The target is a putative surface protein with fasciclin (FAS1) repeats from Steroidobacteraceae.

Target sequence: MPFANRSLLAVFLSTILCLTAAQAEEHSPRPEFTRLTRVHGTIVDVAVSNPDFSTLVAALQAADLVSTLQGPGPFTVFAPTNSAFAKIPEGILNFLLADPAALTSVLTYHVTAGRKDLRYSFIPWKLKTVQGQVVYGDRDRFSLSINNAQVQGRVIVADNGLIYVIDSVLLPQFQ

Starting minibinder: SEEEIIEDIKDYIEDIEIELEYLEKLVKNDGDKDDKIEEIINILISIAMTLKDLIELIKEILQ

Structure prediction before any mutation:
Amino acid sequence: MPFANRSLLAVFLSTILCLTAAQAEEHSPRPEFTRLTRVHGTIVDVAVSNPDFSTLVAALQAADLVSTLQGPGPFTVFAPTNSAFAKIPEGILNFLLADPAALTSVLTYHVTAGRKDLRYSFIPWKLKTVQGQVVYGDRDRFSLSINNAQVQGRVIVADNGLIYVIDSVLLPQFQ
Amino acid sequence: SEEEIIEDIKDYIEDIEIELEYLEKLVKNDGDKDDKIEEIINILISIAMTLKDLIELIKEILQ
Repeated sequence: MPFANRSLLAVFLSTILCLTAAQAEEHSPRPEFTRLTRVHGTIVDVAVSNPDFSTLVAALQAADLVSTLQGPGPFTVFAPTNSAFAKIPEGILNFLLADPAALTSVLTYHVTAGRKDLRYSFIPWKLKTVQGQVVYGDRDRFSLSINNAQVQGRVIVADNGLIYVIDSVLLPQFQ
Repeated sequence: SEEEIIEDIKDYIEDIEIELEYLEKLVKNDGDKDDKIEEIINILISIAMTLKDLIELIKEILQ
């Protein structure tokens, strides 16, 4: 029986090695929202340099908020893409275009004071925005959301804060 | 794959470098001491969590 015991040990060790290799092959990459990308410049410089934020930049200019976001901060900004703006129902869009105070309220709802690292928030949290109302965050293994908007891509680290790219515009409650 | 794992290790290292850059900026800047202490604590927590994720990756490889 000594040869049978050595053969069983070899089979057992080979099986363990095979299982560990299979686990290594099943490794999933980090979700993008847990990764950082350093981009030199202010939050505004980053937004201006990226054509996916052209609507956001135009809205910030119309609301006279560019100089505010060029300030020292730090700020945390939830930046909707052009496709996120395209999801806004026409009635809401027309209301915002007709009411500069409402536009400013929507835009400042996307800004929080301070550098808020949300990659490691595992329990629903809330952040008070510059507009005054709170946004609610939720994270699981595969996604990070702000209210109903999903964070896309890496967290962008600018000179004066953090940018979370989102796939929908955040809308505060209006009176 | 091994290439994906190596890429993830590089990403953890890059994140730590970015986080350390911010910590250095906080230490060097003049500002309200109470605000700086809170931000230093927050960035140290971020660094610790990045290291924890790297350790968990290493543990997965060794299993």

Every structure and binding outcome here is a computed prediction, and none has been measured.

## Mutant 1

The working design, the best so far, begins as the starting minibinder. What do Asp8Thr and Asp15Ala do to its first helix?

Result: Predicted affinity is lower. Asp8 pairs with the target's Arg35 and hydrogen-bonds to its His27, while Asp15 engages its Arg30, Arg119 and Leu36 backbone. The mutant cannot be placed reliably, plausibly because these arginines lose acidic partners.

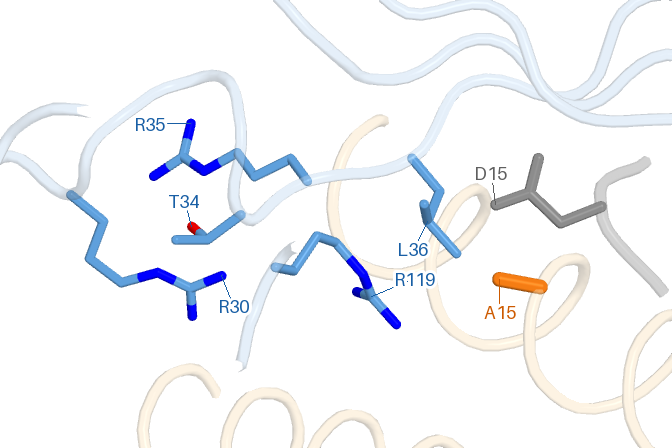
Asp15Ala near target Arg30, Arg35, Leu36 and Arg119, with the old side chain gray, the new one orange and target residues blue. These views use one predicted model apiece and draw its polar contacts as dashes; the discussion ignores those that don't recur across predictions.

## Mutant 2

How do Glu39His and Ser46Leu, in the second helix, fare?

Result: The pair is predicted to be harmful, and the binding position becomes uncertain. Glu39 only grazes target Pro74, but Ser46 makes a hydrogen bond to target Asp117 that leucine's side chain cannot. Either replacement could be responsible.

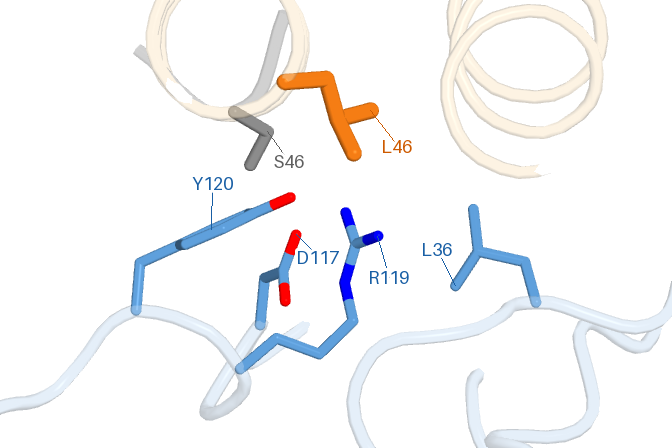
Ser46Leu, overlaid on the earlier pose, near target Asp117 and Tyr120.

## Mutant 3

What about Leu57Pro with Glu60Asp, late in the second helix?

Result: This is predicted to be damaging. Leu57 rests against target His27, which Glu60 just brushes. No dependable pose emerges; proline may disrupt the helix, though it is not tested alone.

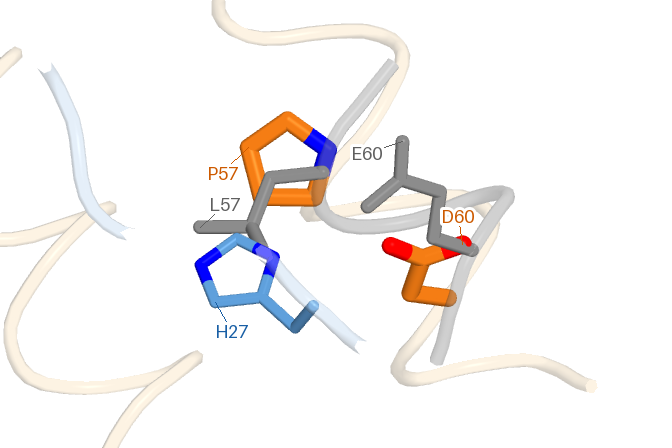
Leu57Pro and Glu60Asp beside target His27.

## Mutant 4

What happens with Asp15Asn and Ser46Asp?

Result: Predicted affinity is much lower, with no trustworthy pose. Asparagine keeps Asp15's shape but lacks its charge for the target's arginines, while Asp46 would put a negative charge beside target Asp117. Both could contribute.

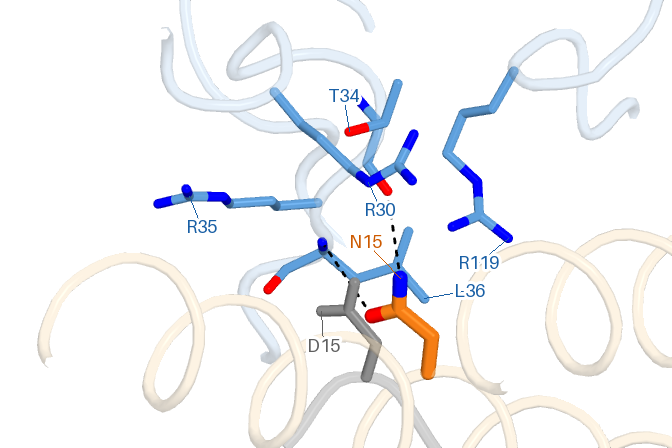
Asp15Asn near target Arg30, Arg35 and Arg119.

## Mutant 5

And if Ser46Asp comes with Ile18Leu?

Result: The combination is predicted to be very harmful, and its placement is unclear. Ile18 nestles against target Leu36, Arg38 and Val157, where leucine's different branching may fit poorly. Repulsion between Asp46 and target Asp117 is again possible.

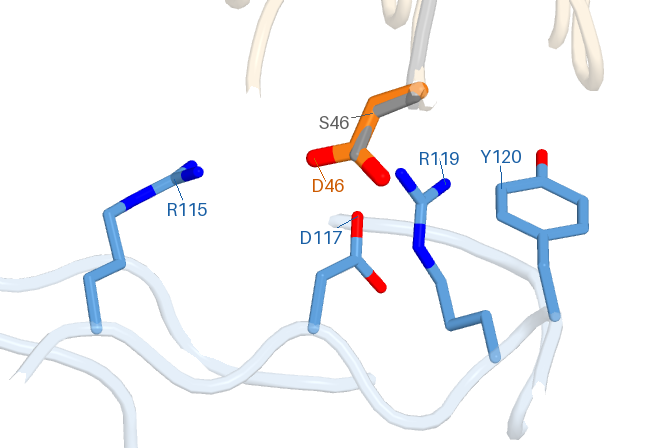
Ser46Asp, overlaid on the earlier pose, near target Asp117 and Arg119.

## Mutant 6

How does Glu39Asp behave alone?

Result: It is predicted to be harmless but brings no gain, so the working design stands. The shorter acid loses its faint touch on target Pro74, and binder Leu57 leaves target His27. Neither contact appears essential.

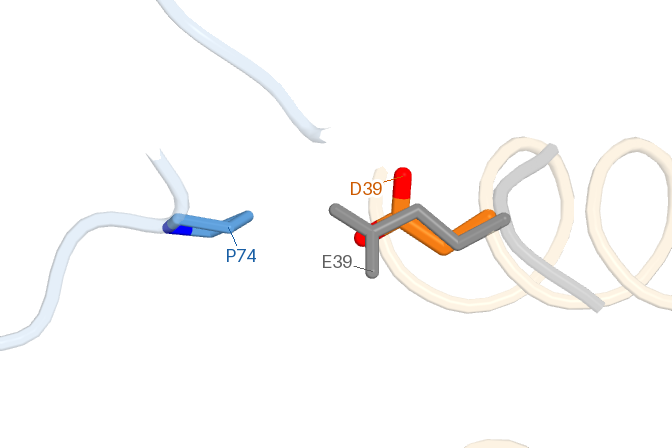
Glu39Asp near target Pro74.

## Mutant 7

What does Met49Phe do in the second helix?

Result: The replacement is predicted to be tolerated, without improving the working design. Phenylalanine lies against target Tyr120 and Phe122 just as methionine does, so an aromatic ring seems to add little.

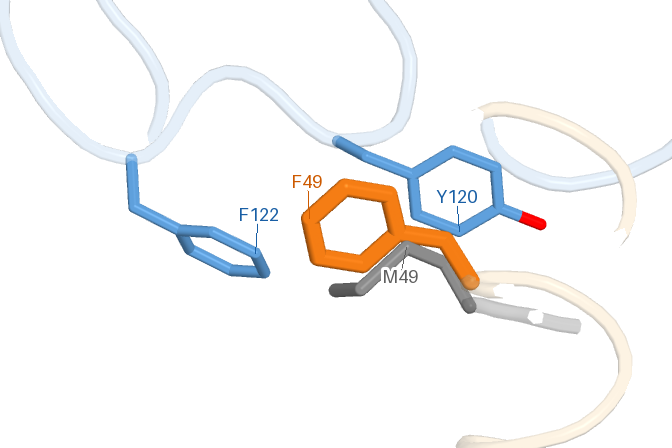
Met49Phe beside target Tyr120 and Phe122.

## Mutant 8

What follows from combining Glu39Asp and Met49Lys?

Result: Predicted affinity is higher, and both replacements enter the working design. Asp39 has no lasting contact, and Lys49 keeps target Tyr120 but gives up Phe122. Binder Ile18 gains target Thr37, while Leu57 again leaves His27. Since Glu39Asp alone is neutral, lysine probably matters. Its long chain can lie along an aromatic ring, but the contacts do not explain the gain.

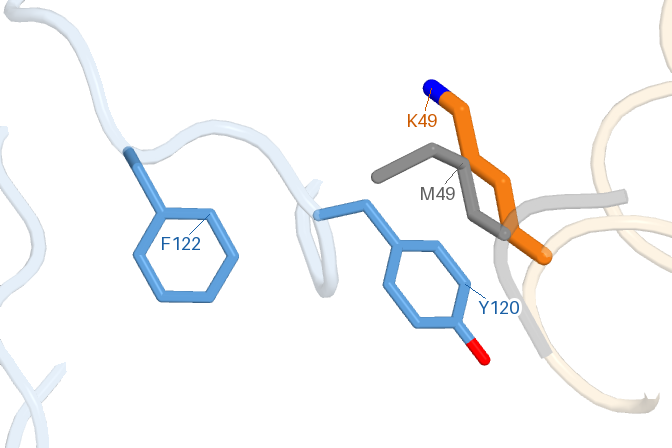
Met49Lys beside target Tyr120 and Phe122.

## Mutant 9

How do Leu26Asn in the first helix and Thr50Asp in the second compare?

Result: Together they are predicted to be highly advantageous, and both are carried forward. Neither Leu26 nor Asn26 steadily contacts the target here. Asp50 keeps threonine's hydrogen bond to target Tyr120, leans on that residue and adds a salt bridge to target Arg119. Binder Asp15 trades Arg119 for target Arg35, which binder Glu14 also engages, while binder Lys25 loses its bond to target Asp159. Better charge pairing may explain the gain, but neither replacement is isolated.

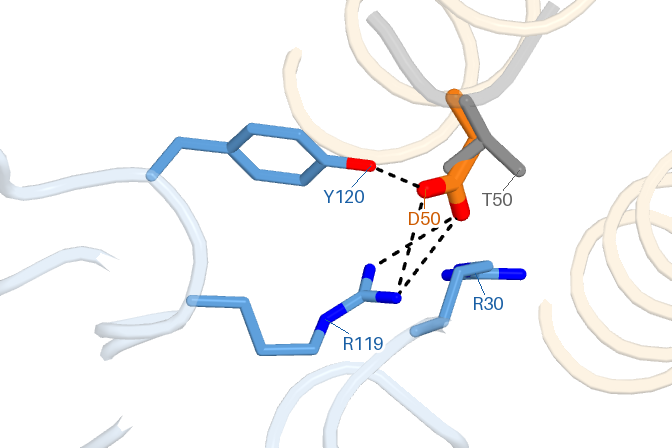
Thr50Asp near target Arg30, Arg119 and Tyr120.

## Mutant 10

What is the effect of Asp8Glu with Lys49Glu?

Result: Predicted affinity falls sharply, leaving the pose in doubt. Asp8 hydrogen-bonds to target His27 and touches Arg30, and Lys49 lies on target Tyr120. The longer acid at 8 or the reversed charge at 49 could upset these contacts.

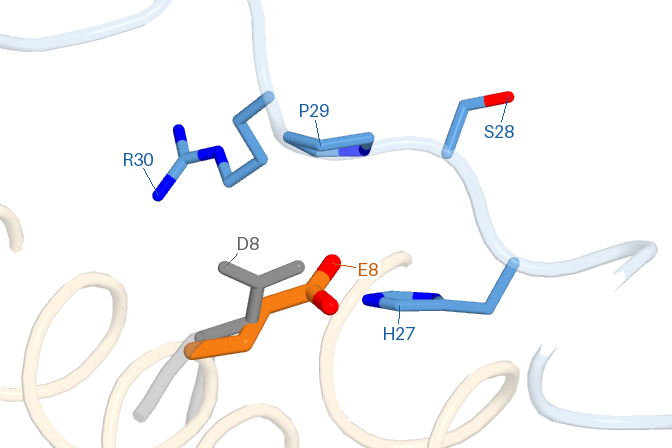
Asp8Glu, overlaid on the earlier pose, near target His27 and Arg30.

## Mutant 11

What does Asn29Trp do in the loop between the helices?

Result: It is predicted to be severely damaging, with no reliable placement. Asn29 has no persistent target contact, so lost contacts cannot explain this. Bulky tryptophan may disturb the turn or crowd the target.

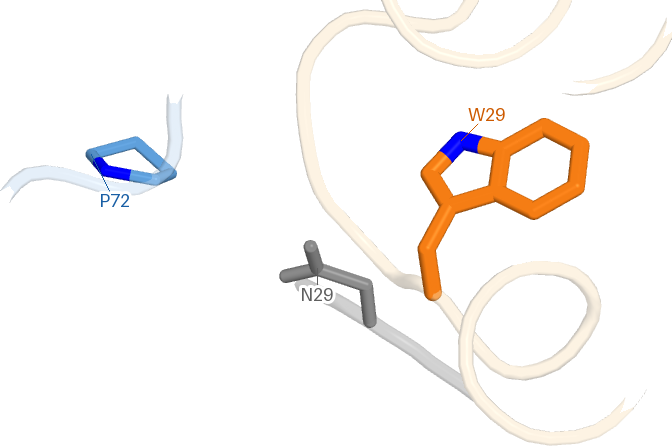
Asn29Trp, overlaid on the earlier pose, near target Pro72.

## Mutant 12

How does the second helix respond to Ile43Phe and Glu60Ser?

Result: The pair is predicted to be harmful. Phe43 keeps isoleucine's contact with target Arg115 and reaches Asp117, while Ser60 loses the light touch on target His27. The binder shifts: its Glu14 and Asp15 lose salt bridges to target Arg35, although its Asp8 gains one there and its Asp11 pairs with target Arg154. The larger ring may push the binder into a poorer arrangement.

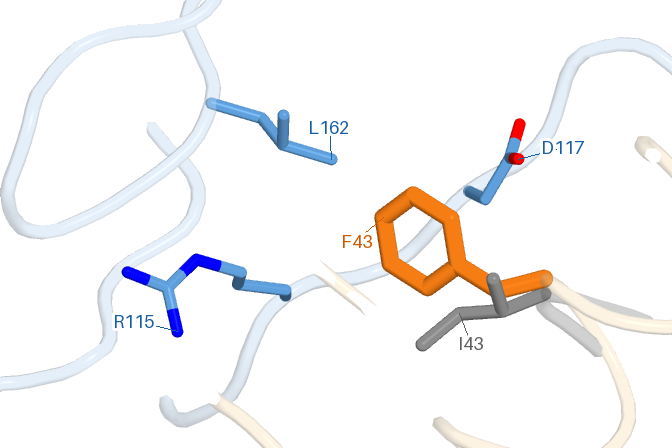
Ile43Phe near target Arg115, Asp117 and Leu162, with the old binder overlaid on the new pose.

## Mutant 13

What comes of Glu60Lys, a charge reversal?

Result: Predicted affinity is about unchanged, and the working design stays. Lysine, like glutamate, merely skims target His27, so charge seems unimportant at this edge. Binder Asp53 gains a hydrogen bond to target Tyr120, while binder Lys25 stops resting on target Asp159.

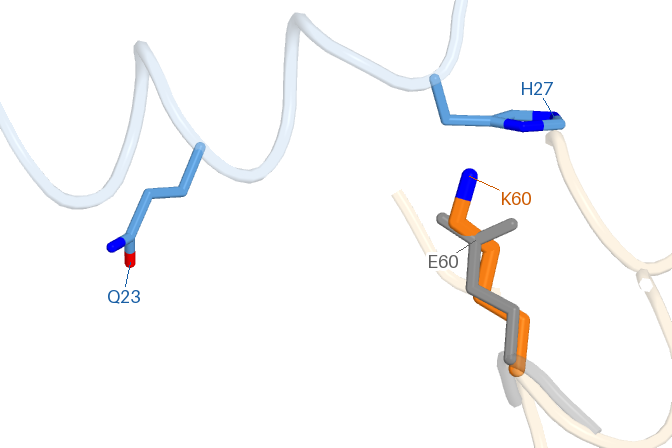
Glu60Lys near target Gln23 and His27.

## Mutant 14

What does Asp15Leu do on its own?

Result: The replacement is predicted to be very damaging, and no convincing pose remains. Asp15 now bridges target Arg30 and Arg35 and hydrogen-bonds to the Leu36 backbone. Leucine's side chain can do neither, which suggests that this site needs an acid.

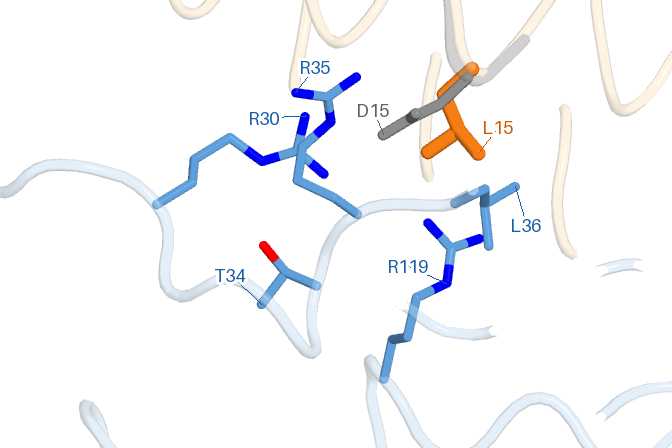
Asp15Leu, overlaid on the earlier pose, near target Arg30, Arg35 and Leu36.

## Mutant 15

And Asp15Gln together with Ile18Val?

Result: Predicted affinity is far lower, and the binder's position is unresolved. Glutamine is polar but cannot form Asp15's salt bridges. Valine offers less surface than Ile18 to target Leu36, Thr37, Arg38 and Val157. Their effects cannot be separated.

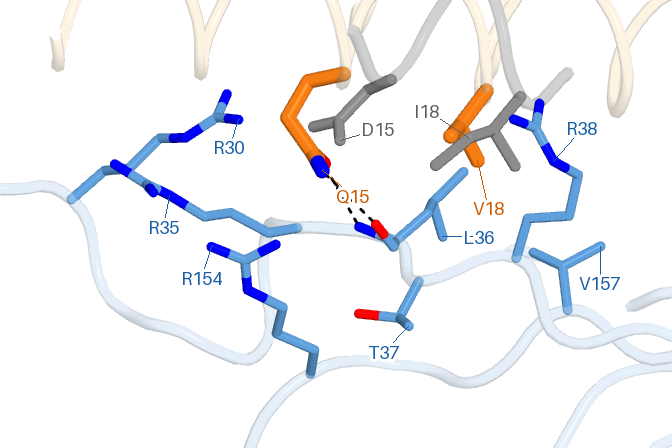
Asp15Gln and Ile18Val near target Arg30, Arg35, Leu36, Arg38 and Val157.

## Mutant 16

How does Tyr22Met fare in the first helix?

Result: It is predicted to be helpful and joins the working design. Tyr22 lies against target Arg115 and Val157; methionine keeps Val157 and reaches Leu162 instead. A flexible, nonpolar chain probably suits this hydrophobic patch better. The binder shifts, and its Lys25 regains the hydrogen bond to the target Asp159 backbone but nears the like-charged Arg115. Binder Glu14, Asp15 and Ile18 lose contact with target Arg35, Leu36 and Thr37, respectively.

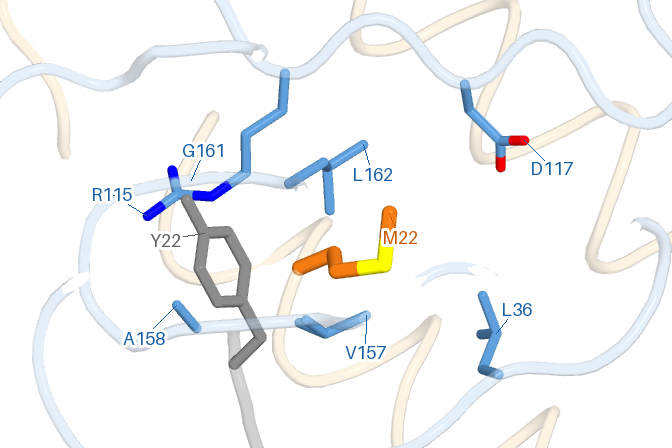
Tyr22Met near target Arg115, Val157 and Leu162.

## Mutant 17

What changes with Asp11Glu?

Result: It is predicted to be tolerated, with no advantage, and is not kept. Glutamate preserves the salt bridge to target Arg35, though not aspartate's close packing there, and binder Asp15 returns to target Leu36. Either acid seems to serve.

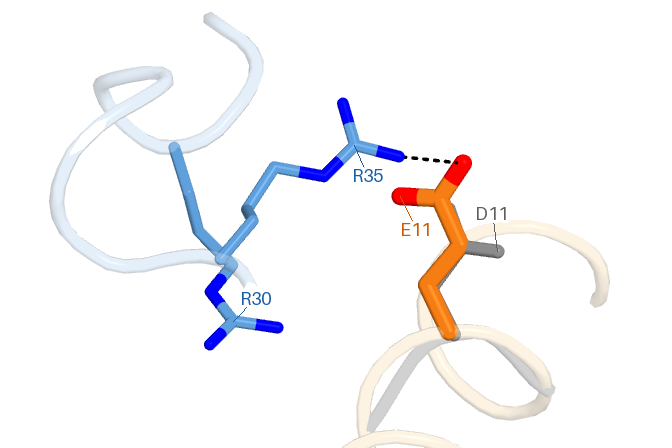
Asp11Glu near target Arg30 and Arg35.

## What the predictions favor

The best design carries Tyr22Met, Leu26Asn, Glu39Asp, Met49Lys and Thr50Asp. Its predicted affinity is much higher than the starting design's, and its interface is modelled with confidence.

Final minibinder: SEEEIIEDIKDYIEDIEIELEMLEKNVKNDGDKDDKIEDIINILISIAKDLKDLIELIKEILQ

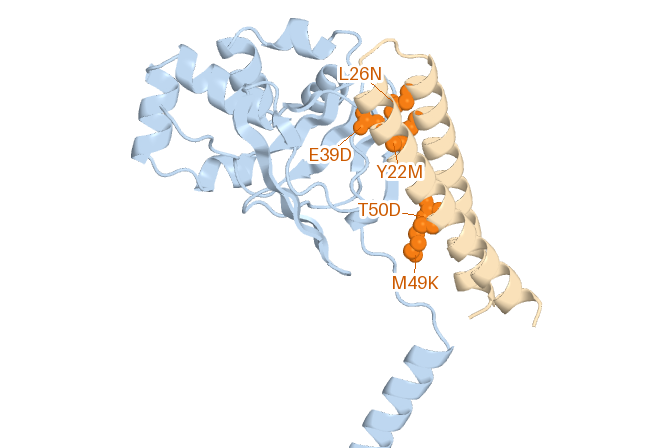
The final complex, with the target pale blue, the binder pale orange and side chains that differ from the start as orange spheres.

The predictions favor acids facing the target's arginines. Binder Asp15, between Arg30 and Arg35, has the strongest support, since every mutant replacing it fares worse. In the final model, binder Asp11 pairs with Arg35, Glu19 with Arg119 and Glu21 with Arg38, while Asp50 has moved to Arg30. Binder Asn26 and Asp39 now reach target Arg115 and Lys116.

Alongside these charges, the predictions favor nonpolar binder residues, Ile18 and Met22, over the target's Leu36, Val157 and Leu162 patch. The second helix does well with a small hydrogen-bond donor, Ser46, at target Asp117 and with Lys49 along target Tyr120.

They argue against removing the charge at binder position 15 or putting tryptophan at 29. Evidence from paired replacements also counsels caution with an acid at 46 or 49, leucine at 46, phenylalanine at 43, proline at 57, and changes to Asp8 or Ile18.